The target is a HicB-like antitoxin domain-containing protein from Colwelliaceae, with the sequence: MRFPIVLLFNPEKNDYKITVPDMPGCECRAKTMDMGLNEIIAVIESHLSLLAEYSEDIPKASTFETHVSKMEYRGGVWAVVDIDITPFLGKSHKINVTLPELLIKKIDERVATDAEHKTRSGFLATAAINELKNQL

The starting design is a 64-residue minibinder, with the sequence: SKYEEYDITDKKGNKVILAGPENSDEVLKDLLKLIKKLAKQTKSEELRKKYEKIIKKVEERLKQ

Here is the predicted structure of the unmutated complex.
Amino acid sequence: MRFPIVLLFNPEKNDYKITVPDMPGCECRAKTMDMGLNEIIAVIESHLSLLAEYSEDIPKASTFETHVSKMEYRGGVWAVVDIDITPFLGKSHKINVTLPELLIKKIDERVATDAEHKTRSGFLATAAINELKNQL
Amino acid sequence: SKYEEYDITDKKGNKVILAGPENSDEVLKDLLKLIKKLAKQTKSEELRKKYEKIIKKVEERLKQ
């Protein structure tokens, strides 16, 4: 899931405040843009882990365009970070599904050649996450 | 457009976008350091060429 983040430079402290518009309270400070981009990913993952612990929903990802004109983000540097939310969706359960034969064949061909989708179940989970992003 | 975009895609697919002319020279200098680091680290000639174009744009803006 792709979340926008914003880095706001503070010239008095000579550092950045990094925030996540879709996750209030998810923030860090860093001396450089490079450090901030690396650190905020771990902060997001910790935030999502906490939400999962309390059975809270995954925050809906917005686009940076919905926030960029807001006064609080004026002069900010924007980035989009891709977070694998699968670990925060809870425990896995075995389910039985029925799919059209040609679709199964195409899925199996993709998982045989794609490092991102190692298994049929992995492919299906990723596809469901992508379809549900606006609802999760 | 209101925003000047610098598409800096790392190995994880992260993208850095600069918003408008309001970014200070200090921010642009820090961005330049990051882009130069990425250009040295990548093994992809396609990405290196992309970073070199962005480096030129940032350097030209710093001269203004």
């Amino acid at each position: 899931m792709r979340f926008p983040i914003v880095l706001l430079f503070n010239p008095e402290k000579n550092d950045y405040k990094i925030t996540v518009p879709d996750m209030p309270g998810c923030e860090c400070r860093a001396k450089t843009m490079d450090m901030g981009l690396n650190e905020i990913i771990a902060v997001i993952e910790s935030h999502l882990s906490l939400l999962a612990e309390y059975s809270e929903d995954i925050p809906k990802a917005s686009t940076f365009e919905t926030h960029v004109s807001k006064m609080e983000y004026r002069g900010g540097v924007w980035a989009v970070v891709d977070i694998d939310i699968t670990p925060f969706l809870g425990k896995s359960h075995k389910i039985n599904v029925t799919l059209p034969e040609l679709l199964i064949k195409k899925i199996d061909e993709r998982v045989a050649t794609d490092a991102e989708h190692k298994t049929r179940s992995g492919f299906l989970a990723t596809a469901a996450i992508n379809e549900l992003k606006n609802q999760l | 457009s209101k925003y000047e975009e610098y598409d800096i895609t790392d190995k994880k697919g992260n993208k850095v976008i600069l918003a408008g002319p309001e970014n200070s020279d200090e921010v642009l200098k820090d961005l330049l350091k990051l882009i130069k680091k990425l250009a040295k680290q990548t093994k992809s000639e396609e990405l290196r060429k992309k970073y070199e174009k962005i480096i030129k744009k940032v350097e030209e803006r710093l001269k203004q």

The site on the target combines a strand running from V77 to D82, neighbouring strand residues including F9 and Y16, a helix bearing M33, D34, L37, N38 and I41, and another bearing F64 and V68. At the start, the binder's first helix lies against target F9, Y16, M33 and D34, while its Y3 rests on target V68 and its E22 forms a salt bridge with target R74. Every structure and every change in binding here comes from computation, not measurement. Each variant is made from, and compared with, the best design so far, called the reference.

The first variant swaps K to F at position 15, and the predicted effect on binding is favorable. The lysine, on the binder's second strand, only grazes target V80, whereas the phenylalanine settles against target L37, I41 and V81. These form a hydrophobic patch, which plausibly suits an aromatic ring better than a charged amine. Elsewhere, binder Y3 reaches target W78, and binder N23 hydrogen-bonds to the backbone of target G75 and G76. This variant becomes the reference.

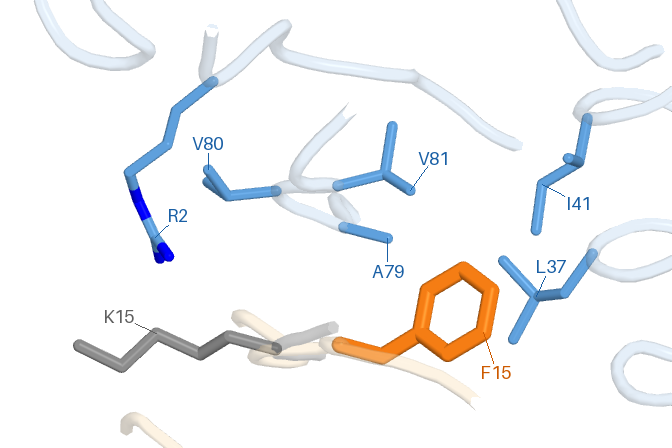
K to F at position 15 near target L37, I41 and V81, with the old side chain gray, the new one orange and target residues blue. Throughout, dashed lines are the polar contacts of just the one model drawn; the text goes by what most predictions agree on, which may be fewer bonds.

The binder is next altered by D to N at position 10, and its modelled grip tightens. The aspartate, on the first strand, has no lasting contact, but the asparagine hydrogen-bonds to target N38. Binder K12 also comes to rest on N38, while Y3 leaves target W78. The new bond may help, and so may removing a negative charge near target D34. The swap is carried forward.

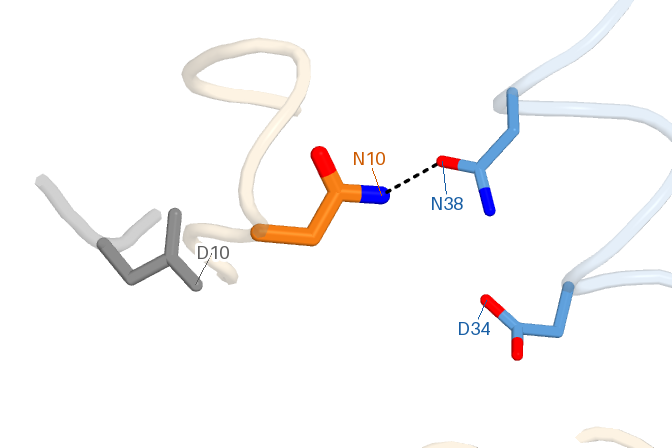
D to N at position 10 beside target D34 and N38, with the old binder laid onto the new pose.

G to T at position 20 raises a flag for a large predicted loss of affinity. The glycine, in a loop after the second strand, has no steady contact with the target. The threonine merely brushes target V68, G76 and W78, and binder Y3 loses its hold on V68. A branched side chain may crowd this corner, or the loop may need backbone angles that only glycine adopts easily. The reference keeps its glycine.

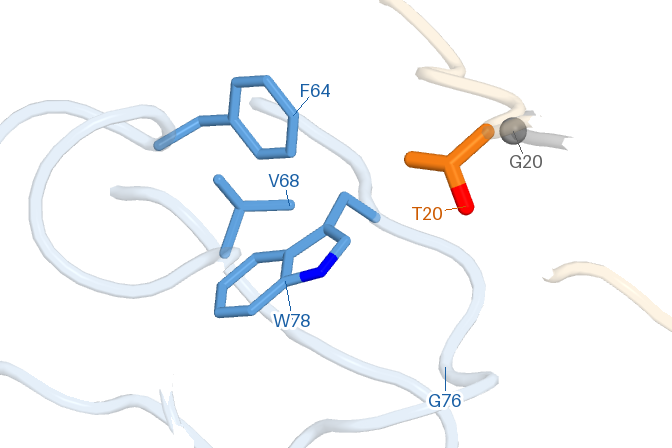
G to T at position 20, with target F64, V68, G76 and W78.

With I to M at position 8, L to K at position 18, L to Y at position 34 and K to A at position 37 installed, the binder is expected to be far inferior. No reliable bound structure emerges, so only the old contacts can be read. Binder I8 skims target L37; L18 lies against target F64 and W78; L34 covers target M33 and D34; and K37 forms a salt bridge with D34. Putting a charge against aromatic rings and removing a salt bridge could both hurt, but the blame cannot be divided. None of the swaps is kept.

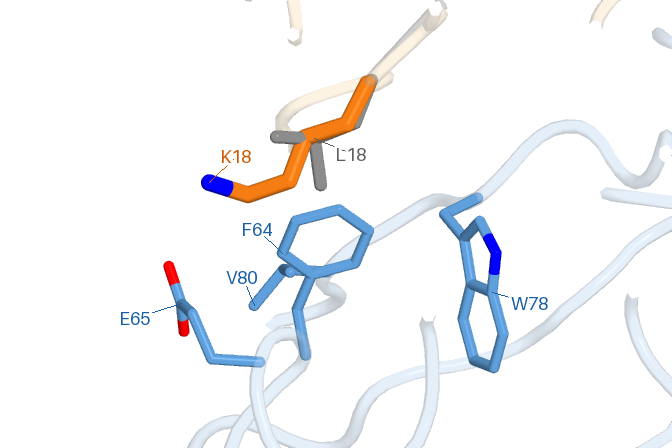
L to K at position 18, with target F64, E65, W78 and V80.

Introducing I to W at position 17, E to L at position 22, D to M at position 30 and L to R at position 34 sharply decreases predicted affinity. Again the complex cannot be modelled with confidence. In the reference, binder I17 lightly touches target L37 and the target strand, E22 pairs with target R74, and L34 sits on target M33 and D34. Binder D30 hydrogen-bonds to target Y16 and the backbone of M33, an arrangement methionine is poorly equipped to reproduce. That is one candidate cause among several, and the reference stands.

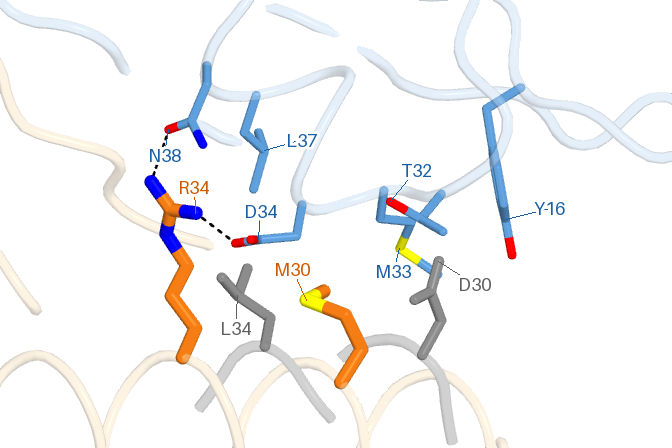
D to M at position 30 and L to R at position 34, with target Y16, T32, M33 and D34.

The computed effect of V to I at position 16 is neutral. Both residues hydrogen-bond to target V80 backbone to backbone, as paired strands do in a sheet. That bond does not involve the side chain, and both residues are beta-branched and comfortable in strands, which probably explains the indifference. The reference retains valine.

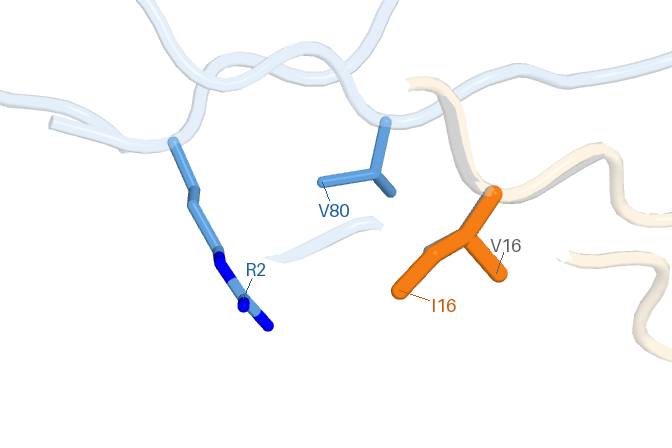
V to I at position 16, beside target R2 and V80.

Altered by N to L at position 10 and E to D at position 22, the binder keeps about the same predicted grip. The leucine gives up the hydrogen bond to target N38, and the shorter aspartate loses the salt bridge, only skirting target R74 and G75. Binder K12 leaves N38, and N23 and V27 leave target V77, but Y3 gains target E65 and Y6 gains F64 and V68. Gains may be offsetting losses; either way, neither the N38 bond nor the R74 bridge looks indispensable. The swaps are not adopted.

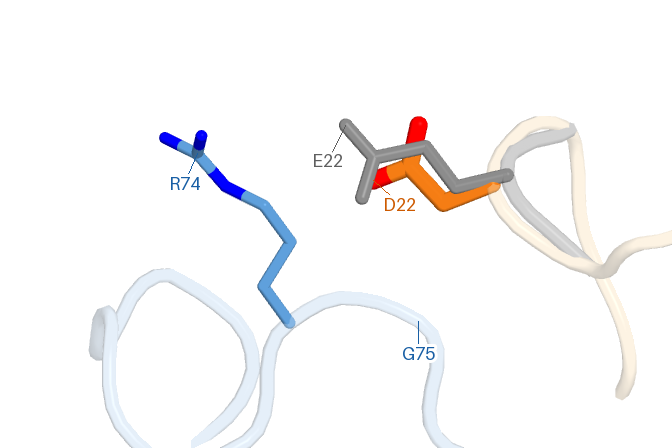
E to D at position 22, near target R74 and G75.

The flag on Y to G at position 3 is for a large expected drop in affinity. The tyrosine, in the binder's opening loop, lies across target F64 and V68. Glycine has no side chain to offer and makes no steady contact, and binder N23 also slips off target V77. The ring seems to anchor this end of the interface by covering an exposed hydrophobic surface. Tyrosine stays.

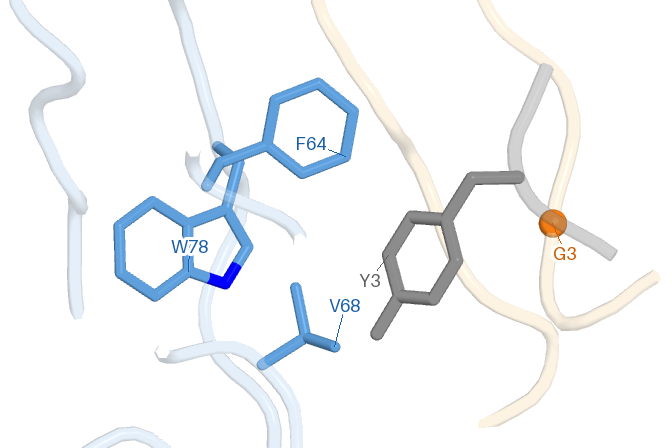
Y to G at position 3, with target F64, V68 and W78.

With K to V at position 12 and N to V at position 23 in place, the binder is predicted to be superior. Both sit in loops. V12 touches target N38 and I41, just as the lysine does. V23 gives up the asparagine's hydrogen bonds to the backbone of target G75 and G76 but stays against V77. Binder I17 also gains target A79, and V27 gains Y16. Closer nonpolar contact may outweigh the lost bonds, though neither swap can be credited alone. This variant is the new reference.

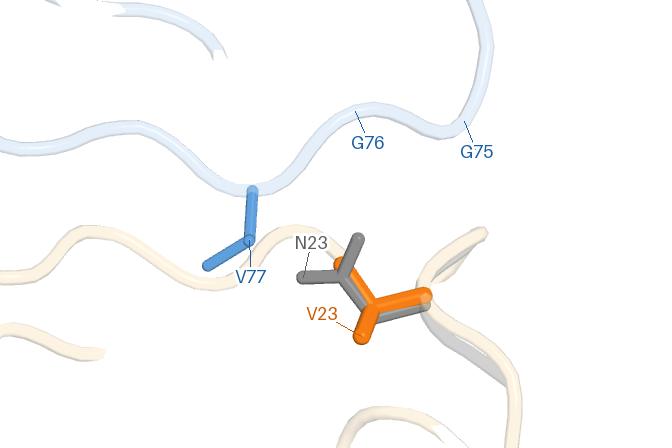
N to V at position 23, with target G75, G76 and V77.

Introducing V to I at position 16 into this reference leaves its computed affinity essentially unchanged. The backbone pairing with target V80 persists, and the extra carbon finds no new partner. Valine remains for the next variant.

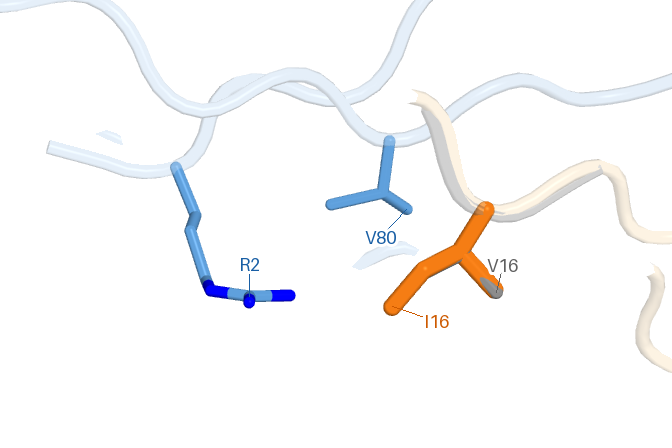
V to I at position 16, with target R2 and V80.

The predicted effect of N to R at position 14 together with G to T at position 20 is detrimental. On the second strand, the arginine, like the asparagine, only skims target V80, V81 and D82. The threonine edges up to target F64, V68 and G76. Binder Y3 trades its contact with V68 for a hydrogen bond to target E65, and E22 loses its bridge to R74. Threonine is the likelier culprit, given its earlier result alone. Both swaps are dropped.

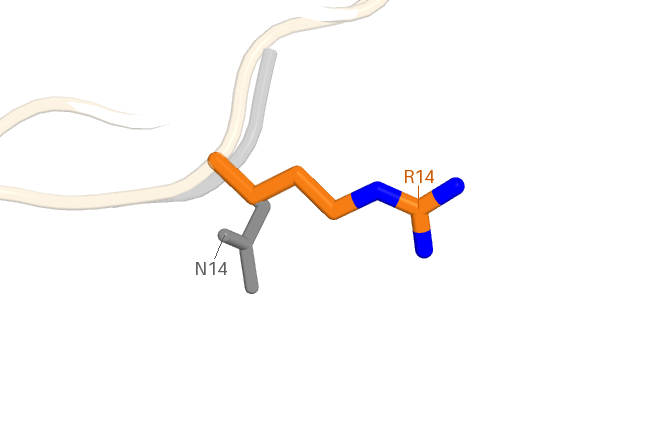
N to R at position 14, with no target residue close enough to be drawn.

When the binder is altered by G to T at position 20 alone, its modelled grip loosens greatly. Where glycine has no steady contact, threonine makes glancing ones with target V68 and G76. Binder I17 loses target A79, E22 loses R74, and D30 no longer rests its side chain on M33. Such scattered losses suggest that the binder seats differently once this loop carries a side chain. The reference is unchanged.

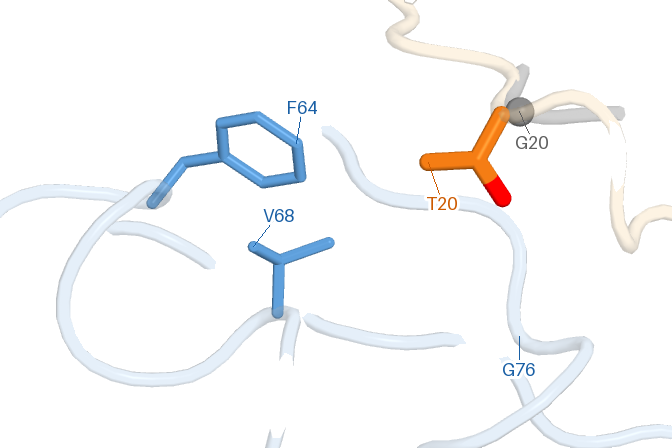
G to T at position 20, beside target F64, V68 and G76.

Y to P at position 3 is flagged for a steep predicted fall in affinity. Proline still touches target F64 but not V68, and binder D30 again loosens against target M33. Its small ring probably cannot span the surface that tyrosine covers, and it also constrains the backbone. The swap is discarded.

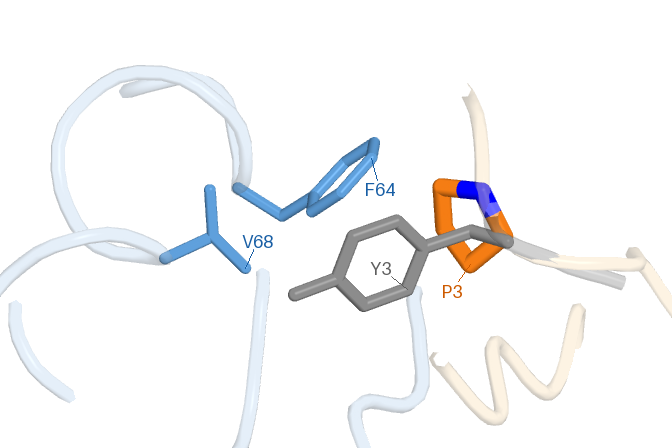
Y to P at position 3, with target F64 and V68.

With V to K at position 12, N to R at position 14, V to I at position 16 and I to Q at position 54 installed, the binder is expected to be superior. The restored K12 still meets target N38 and I41, R14 still only skims V80 to D82, and I16 keeps the backbone pairing with V80. Position 54, on the binder's second helix, has no steady target contact before or after, and binder I17 loses target A79. These contacts do not explain the gain. The added positive charge might suit the acidic target residues nearby, but that is conjecture. All four swaps enter the reference.

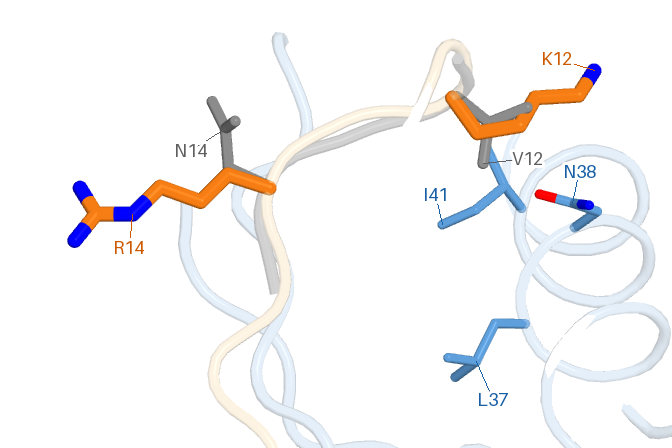
V to K at position 12 and N to R at position 14, with target L37, N38 and I41.

Introducing V to T at position 23 leaves predicted affinity about where it is. Threonine has nearly the shape of valine and leans on target V77 in the same way, so this loop position appears to tolerate a hydroxyl group. The reference keeps valine.

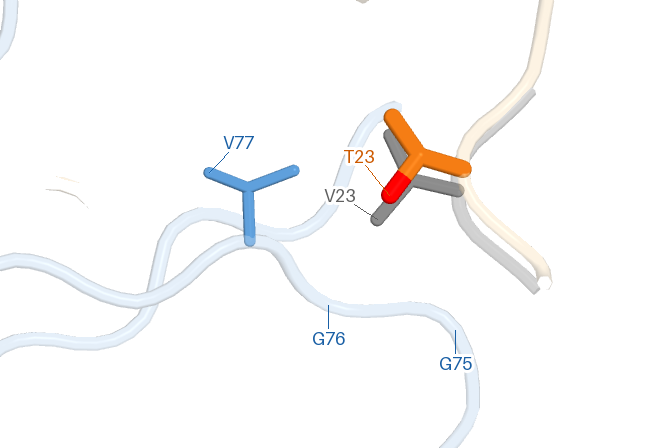
V to T at position 23, near target G75, G76 and V77.

The modelled effect of L to F at position 18 is neutral. The leucine, on the second strand, lies against target F64 and W78. The phenylalanine keeps F64 and the backbone hydrogen bond to W78, but shifts its other side-chain contact from W78 to V80, while binder K12 leaves target I41. This looks like an even exchange of hydrophobic contacts, and leucine stays.

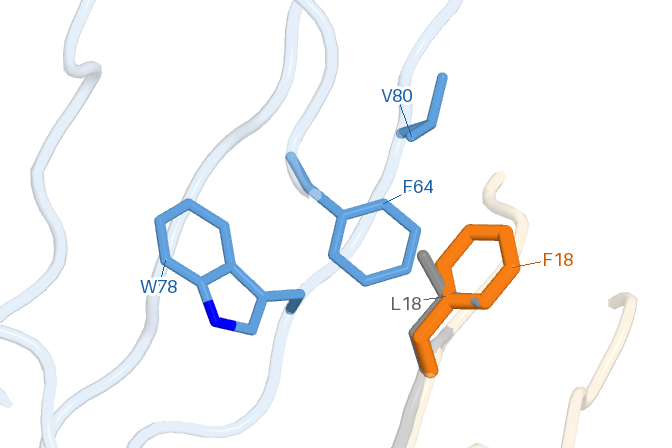
L to F at position 18, with target F64, W78 and V80.

The binder is then altered by F to S at position 15 and E to D at position 22, and its predicted grip loosens. Small, polar serine abandons target L37 and I41 and only brushes V80 and V81. The aspartate hydrogen-bonds to the backbone of target G75, which the glutamate in this reference merely approaches. Since D22 appeared earlier in a neutral variant, uncovering the hydrophobic patch is the more probable cause. Neither swap is kept.

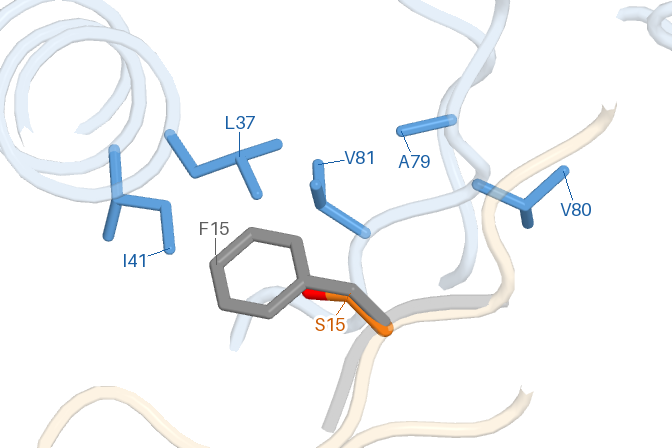
F to S at position 15, with target L37, I41, V80 and V81.

L to P at position 18 with V to A at position 27 draws a flag for a predicted affinity loss. Proline still touches target F64 and W78, but it lacks a backbone NH, and the strand's hydrogen bond to W78 disappears. On the first helix, valine nestles among target F9, Y16 and V77, whereas alanine only just reaches M33 and V77. Binder Y3, V23 and E26 also lose contacts, though F15 and I17 gain some. Either swap could account for the decline, and the reference stands.

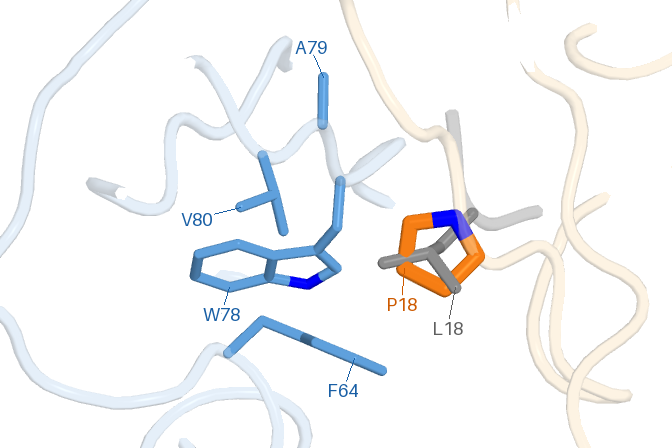
L to P at position 18, with target F64, W78, A79 and V80.

With Y to E at position 3, N to Q at position 10, K to L at position 12 and L to W at position 18 installed, the binder is predicted to be far inferior. E3 loses target F64 and V68, Q10 loses the bond to N38, and L12 moves from N38 and I41 to D34 and L37. W18 keeps the leucine's contacts and adds target A79 and V80. Binder F15 and G20 also gain contacts along the target strand, but V23 and V27 leave target V77 and D30 loosens against Y16. Losing Y3 could be enough to explain the result, so tryptophan cannot be judged separately. The swaps are set aside.

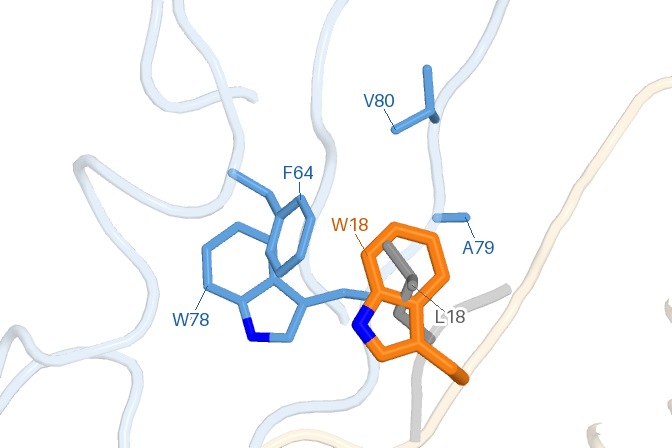
L to W at position 18, with target F64, W78, A79 and V80.

The best design overall carries N10, R14, F15, I16, V23 and Q54 in place of the starting residues. It is predicted to bind far better than the start, with a confidently modelled interface.

Its sequence is: SKYEEYDITNKKGRFIILAGPEVSDEVLKDLLKLIKKLAKQTKSEELRKKYEKQIKKVEERLKQ

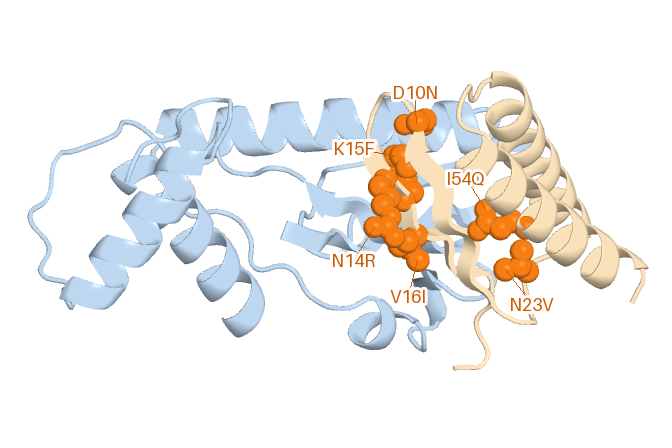
The final complex, with the target pale blue, the binder pale orange and side chains that differ from the start as orange spheres.

For this target, the predictions favor a binder strand that pairs with the backbone of target W78 and V80, flanked by hydrophobic side chains. They favor phenylalanine at binder position 15 over target L37, I41 and V81, leucine or phenylalanine at 18 against F64, and tyrosine at 3 across F64 and V68. Valine and isoleucine both serve at 16, as do valine and threonine at 23, and an uncharged residue seems preferable to aspartate at 10. Along the first helix, the best model sets V27 against target F9, Y16 and V77, bonds D30 to Y16 and M33, covers M33 with L31 and L34, and pairs K37 with D34, although none of these was tested alone. The predictions argue most clearly against removing the tyrosine at 3 or replacing the glycine at 20 with threonine. More tentatively, they disfavor small polar or charged residues at 15, proline or lysine at 18, and shrinking the side chain at 27.